The starting design was a 64-residue minibinder modelled against the ligase-associated DNA damage response endonuclease PdeM from Hyphomicrobiales.

Target sequence: MTARAYDYRGLTLLPDRAVWQGETRTLWIADLHLGKAASFRALGQPAPRGTTRENLARLGALIDKHAARRLVVLGDFFHARAGRTAALLAQLRDWRESRELLECVVIRGNHDLHAGDASADCGFVSVDEPFALGSVEGWHHIEGGDEKASGPLLLSGHLHPVARLSGPGRDSLRLPCFCLGGRRAVLPSFGEFTGGHPVDANAWDEVVVTTGECLYPVGASLRA

Starting binder sequence: MEISKKEWLEILDDLLEQAKRRLEKGESFGFSFKLANSSESYKLSDDPKEVLEFMQELYKERRQ

Here is the predicted structure of the unmutated complex.
Amino acid sequence: MTARAYDYRGLTLLPDRAVWQGETRTLWIADLHLGKAASFRALGQPAPRGTTRENLARLGALIDKHAARRLVVLGDFFHARAGRTAALLAQLRDWRESRELLECVVIRGNHDLHAGDASADCGFVSVDEPFALGSVEGWHHIEGGDEKASGPLLLSGHLHPVARLSGPGRDSLRLPCFCLGGRRAVLPSFGEFTGGHPVDANAWDEVVVTTGECLYPVGASLRA
Amino acid sequence: MEISKKEWLEILDDLLEQAKRRLEKGESFGFSFKLANSSESYKLSDDPKEVLEFMQELYKERRQ
């Protein structure tokens, strides 16, 4: 069953690899990895085709579509220090200037510790995890399981979850997915072509796959 | 995760149409894929032309 939105505990999962929190007019994304191509070139590796311009344009369109008042990035905002060029920073400033009323928050992640904070120079505020907002708590990464039965819904990234889907002929695809269980929701990487880690569907109540335009819930009910 | 033939084809059609649009716009598009008769690891692609070639071969093999 295809969908362009999927509701989970007051949040709306979007095929754009983002979560809409209507309560606070906030868009949540994970693992943006700006500057990835420049970082790959600095290491002598084949550069991915996805560009900062494409990712920022996709993000801006999504923000505009929902009339978001706030953007929260669940870590890994920059890919690495080597990709944090003057050209990238200028693109970010231009992008921010066209959206002056948008509040932009980055929750520090592993790459951000090494790549440097998004700063006031770019119009982004960096904070440590957890970051509480309404009925939600944002993290870059949550180690271990959620042992508490009640509390805010916990959003996180870092894992870059992908679902391995196999058709009748056993050809297979790996597509980004949301992992949902109890009070937890793990977001897929917003940055395209980041790869990912296959999820254990048995570890989650629901797995929601995205093609970028549609959502496909898969899980225990679909495996029977 | 095994899914029904109907769901599988719906996902493939979705991805095929996206790849066509991205190729026309000169934009990146892709995902990781593996053919059933291959012992190789998944191939990650961000080139819509490669995605289209993969999808066309997959549909052709399924018709046989």

All structures and effects on binding described here were computed, and are plausible estimates rather than measurements. Residues numbered above 64 belong to the target, and the rest to the binder unless stated otherwise.

The binder paired backbones with the target in two places: M1 and I3 with R164 and S166, and S32 and K34 with R174 and S172. From the first helix, W8 lay against the target's L165–L173 turn, while D14, Q18 and R21 made polar contacts with T211, E213 and Y216. Y42 rested across the target strands, and salt bridges joined D47 to target R49 and R62 to D171. Each variant was made from the incumbent, the best design up to that point, and compared with it.

D14→E with L35→F appeared to impair predicted binding. The longer E14 kept the hydrogen bonds to T211 and Y216 and reached C214, but still lay near the like charge of E213. F35, like the leucine, only grazed D171. These contacts did not explain the decline, and neither mutation was kept.

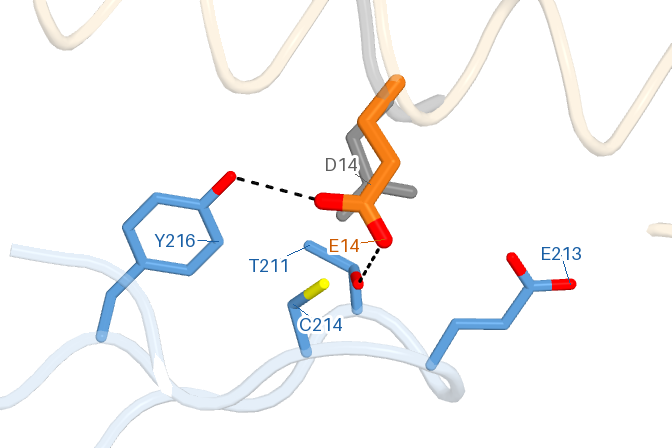
D14→E beside target T211, E213, C214 and Y216, with the old side chain in gray, the new one in orange and target residues in blue. The close-ups each come from a single predicted structure, whose polar contacts are dashed; the text goes by what most predictions agree on, which may be fewer bonds.

For M1→A, L15→Q and R21→F, computed affinity showed no real departure from the incumbent, although the binder adopted a different pose. A1 lost the methionine's contacts with A163, L165, A201 and V218, along with its backbone pairing. Q15 left L175 and T211 to hydrogen-bond with the backbone of G169 and D171, and F21 gave up the E213 salt bridge without finding a stable partner. The tie said little about these positions in the original pose, and the incumbent stayed.

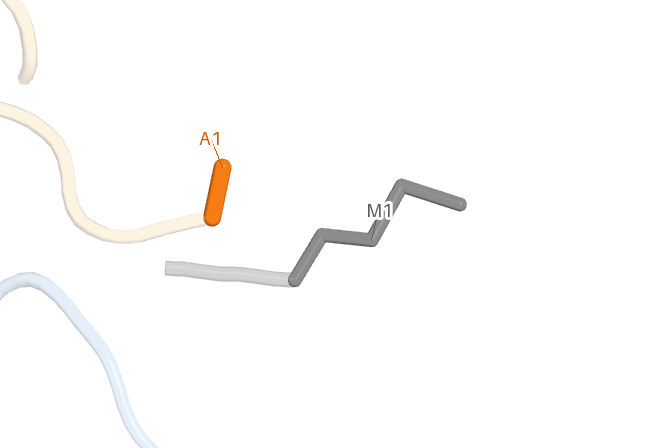
M1→A, with the old binder laid onto the new pose and no target residue near enough to draw.

The affinity of the E2→D, F31→W variant was estimated to be lower than the incumbent's. Either acid at position 2 hardly reached S166. W31 kept the phenylalanine's contact with L175 but not with L173, and Y42 lost its hydrogen bond to S172. The larger ring may have disturbed the fit along the target strand, though it was not tested alone. The variant was dropped.

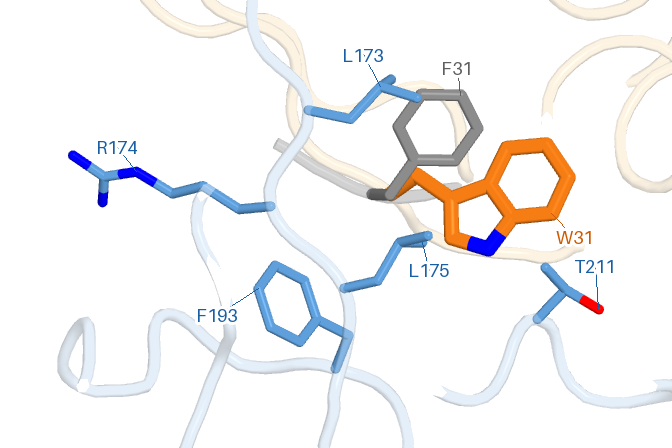
F31→W near target L173, R174, L175, F193 and T211.

The pair E7→L and G30→Y retained the incumbent's predicted affinity. Both positions had been peripheral; now L7 lay against Y216, and Y30 against E192 and F193. However, D46 and D47 lost their polar links to target R49, which may have offset the added packing. Neither mutation was adopted.

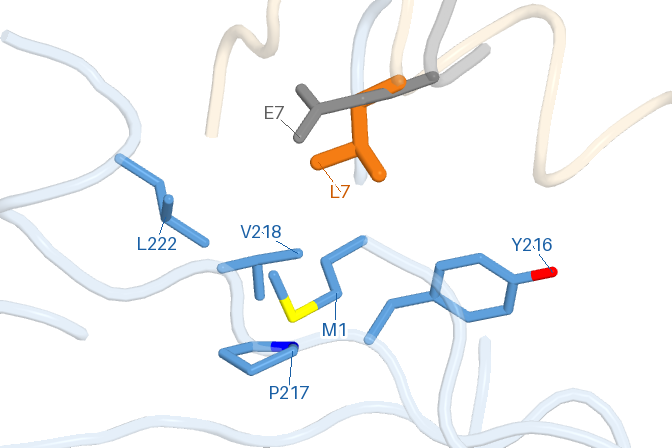
E7→L near target M1, Y216, P217, V218 and L222.

With F31→N, L58→Y and R62→E, modelled affinity fell. N31 traded nonpolar contact with L173 and L175 for a hydrogen bond to target R17, and neighbouring S32 lost its backbone pairing with R174. Y58 added a hydrogen bond to D171, but E62 replaced a salt bridge to that same aspartate with an opposing negative charge. Repulsion and weaker strand pairing were both plausible causes, and the set was discarded.

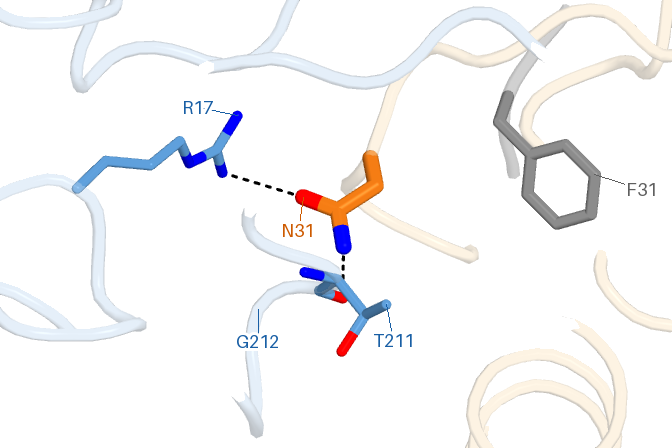
F31→N near target R17, T211 and G212, with the old binder laid onto the new pose.

Q18→N with R62→K appeared to weaken binding in the model. The shorter N18 still touched E213 but no longer hydrogen-bonded to the T211 backbone, whereas K62 preserved the salt bridge to D171. The amide's reduced reach may have contributed, as may the different geometry of lysine. The incumbent was unchanged.

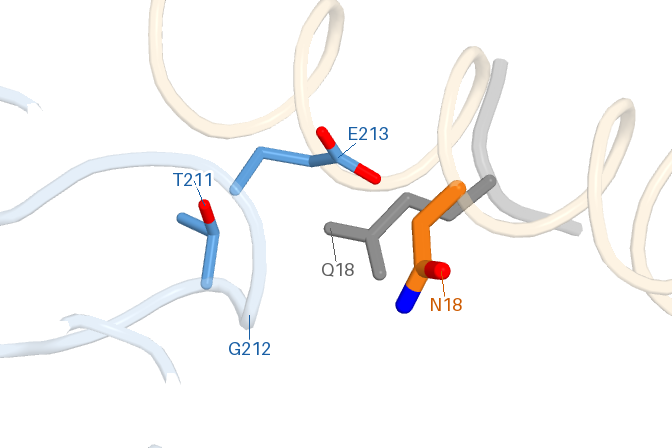
Q18→N beside target T211, G212 and E213.

L15→A and L58→H brought a predicted decline from the incumbent. A15 still met T211 but fell short of L175, and H58 largely withdrew from D171. The backbone bonds from I3 to S166 and from Q18 to T211 also disappeared. Removing nonpolar bulk from both helices may have loosened this pose, and neither mutation was retained.

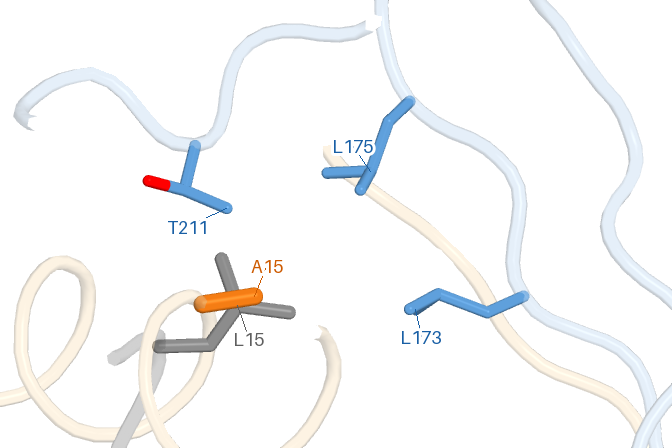
L15→A facing target L173, L175 and T211.

The E7→Q, L12→K, Y42→P variant was estimated to bind more weakly than the incumbent. Q7 gained contact with Y216 and a hydrogen bond to the P217 backbone, while K12 lost the leucine's slight contact with L173. Y42 had spanned R164, S172, L173 and R174 and hydrogen-bonded to S172; proline, lacking both ring surface and hydroxyl, touched only R174. This was the most visible loss, although its share was not isolated. The variant was set aside.

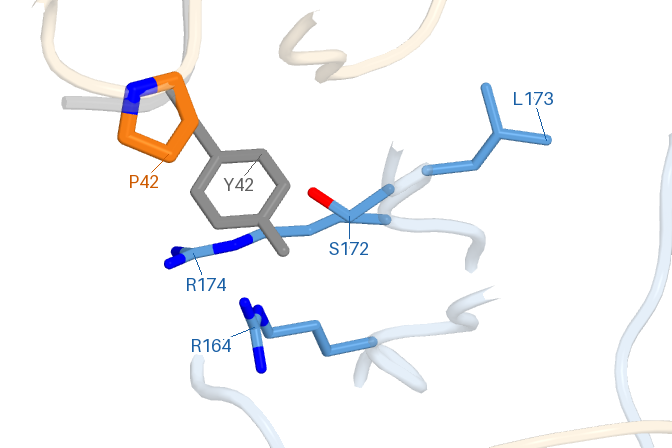
Y42→P over target R164, S172, L173 and R174.

Under R22→Y and L58→Y, predicted affinity held at about the incumbent's level. R22 had only brushed E192, and Y22 found no lasting partner. Y58 again hydrogen-bonded to D171, while Q18 lost its bond to the T211 backbone, so neither bond seemed decisive alone. Tolerance of Y58 here suggested that F31→N or R62→E lay behind the earlier decline. The incumbent remained.

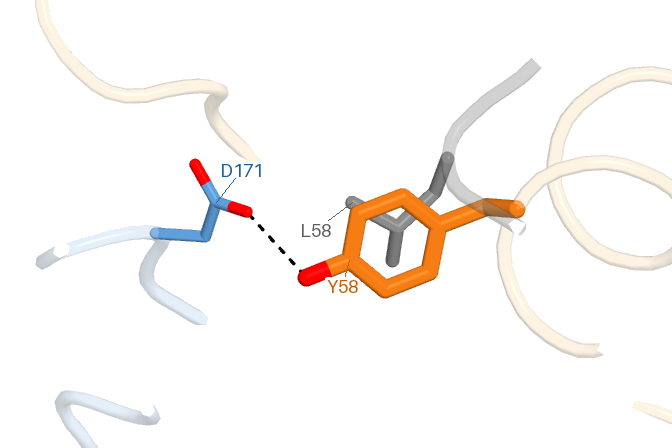
L58→Y next to target D171.

With I3→L, K5→R and L44→F, computed affinity rose. L3 preserved the contact with L165 and the backbone pairing with S166, and R5 sat more loosely against P168 than the lysine had. Position 44, previously at the margin, now placed an aromatic ring against F193 and T194, and D46 gained a hydrogen bond to the backbone of target G50. The new packing was the likeliest explanation, but the mutations were not separated. All three were carried forward in the new incumbent.

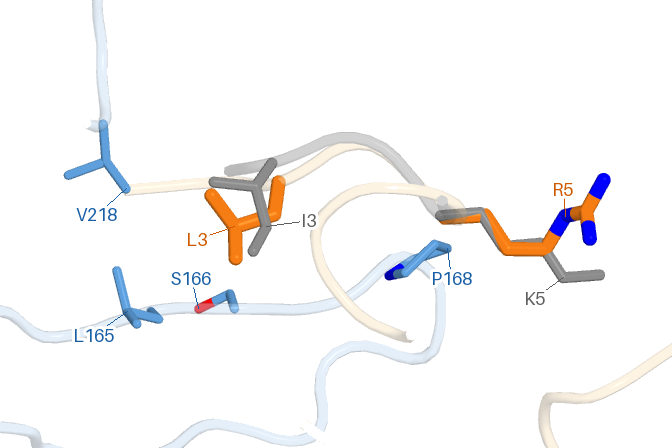
I3→L and K5→R near target L165, S166, P168 and V218.

D14→S with Q18→Y appeared to reduce predicted binding. S14 kept a hydrogen bond to T211 but lost C214 and Y216. Y18 exchanged the glutamine's hydrogen bonds to T211 for one to E192, and lay against G212 and E213. A new salt bridge between R22 and target E54 apparently did not make up for the thinner network around T211 and Y216. Neither mutation was kept.

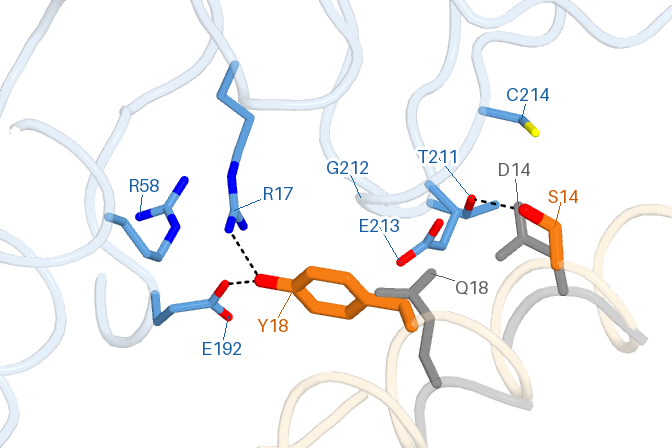
Q18→Y and D14→S among target R17, R58, E192, T211, G212, E213 and C214.

E2→Q and E27→T gave a predicted improvement over the incumbent. Where the glutamate had scarcely met S166, Q2 lay against it and hydrogen-bonded to the backbone of S166 and G167. An amide can donate hydrogen bonds to backbone carbonyls, which a carboxylate cannot, and this may account for the gain. T27 remained marginal to target E54, though an indirect contribution was possible. Elsewhere, F33 took over from F31 at L173, and D46 formed a salt bridge with target R49. This variant became the incumbent.

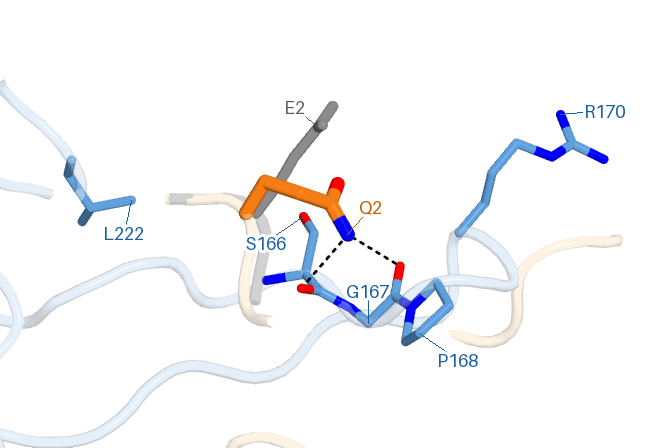
E2→Q near target S166, G167, P168, R170 and L222.

The affinity of the Q2→K, D14→S variant was estimated to lie below the incumbent's. K2 lost the glutamine's backbone hydrogen bonds, suggesting that a donor alone was insufficient without suitable geometry. S14 again held T211 but not C214 or Y216. Either loss could have mattered, and the variant was dropped.

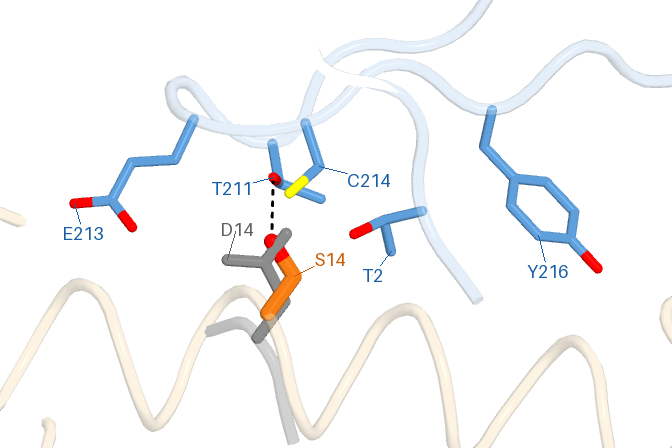
D14→S near target T2, T211, E213, C214 and Y216.

After I11→L and D14→S, modelled affinity was diminished. L11 extended the isoleucine's contact with Y216 to L173 and L175, but S14 made no hydrogen bonds to the target and only skimmed T211, C214 and Y216. Serine had now featured in declines with three different partners, which implicated it without isolating it. The aspartate's bonds seemed worth its proximity to E213, and the incumbent stayed.

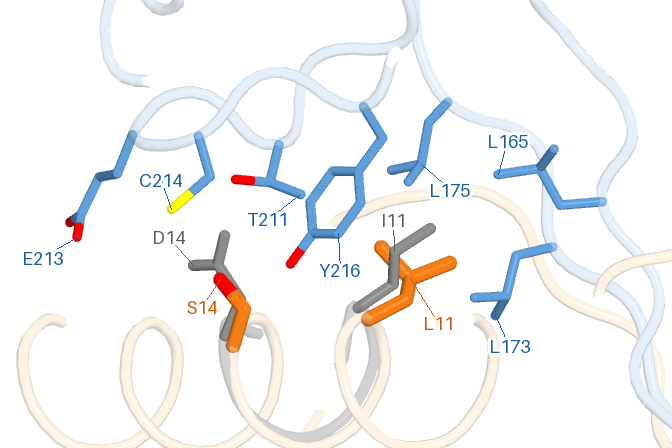
I11→L and D14→S facing target L165, L173, L175, T211, E213, C214 and Y216.

With W8→F and K34→T, predicted affinity fell sharply. F8 still met S166, G167, P168, D171 and L173, but the smaller ring no longer reached L165 or S172. T34 preserved the backbone pairing with S172, while M1 lost A163 and Y42 lost R164. Incomplete filling of the tryptophan's site was the more evident explanation, although an effect of threonine could not be excluded. Both mutations were rejected.

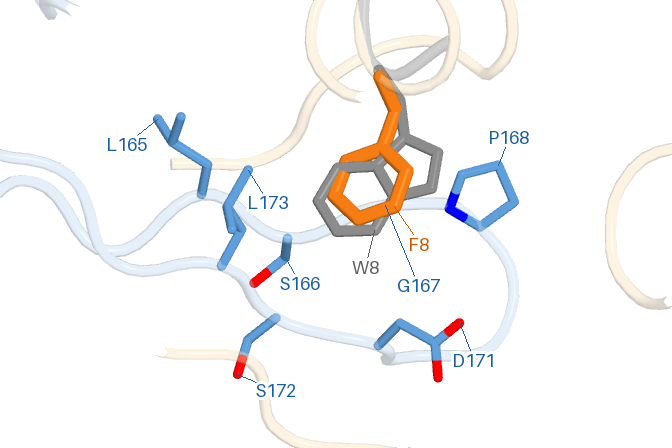
W8→F against target L165, S166, G167, P168, D171, S172 and L173.

The best design overall therefore carried E2→Q, I3→L, K5→R, E27→T and L44→F. It was predicted to bind better than the starting design, with a confidently modelled interface.

Final binder sequence: MQLSRKEWLEILDDLLEQAKRRLEKGTSFGFSFKLANSSESYKFSDDPKEVLEFMQELYKERRQ

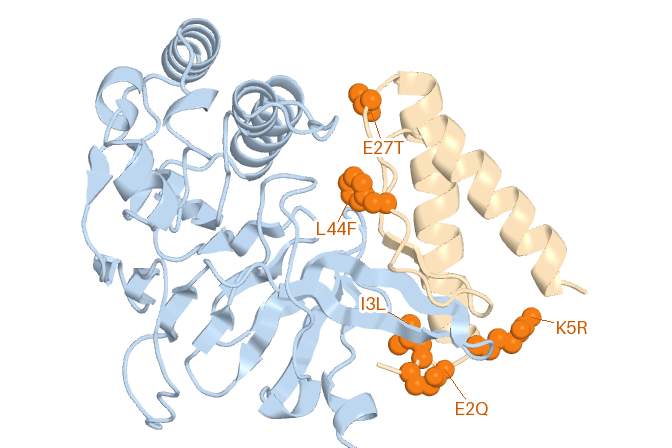
The final complex, with the target in pale blue, the binder in pale orange and side chains that differ from the start as orange spheres.

The predictions favored a binder that pairs its backbone with both sides of the target's R164–R174 turn, through positions 1, 3, 32 and 34, and fills that turn with tryptophan at position 8. Around this core they favored glutamine at 2 for the S166 and G167 backbone, leucine at 3 against L165, tyrosine at 42 across the strands and phenylalanine at 44 against F193. On the first helix, the preferred arrangement was aspartate at 14 bridging T211 and Y216, leucine at 15 and glutamine at 18. Arginine at 62 complemented D171, as the acids at 46 and 47 did target R49.

The changes to avoid were a smaller ring at 8, serine or glutamate at 14, alanine at 15, asparagine or tyrosine at 18, tryptophan or asparagine at 31, proline at 42 and a negative charge at 62. Because every variant combined mutations, these preferences remained inferences, best supported for W8 and D14.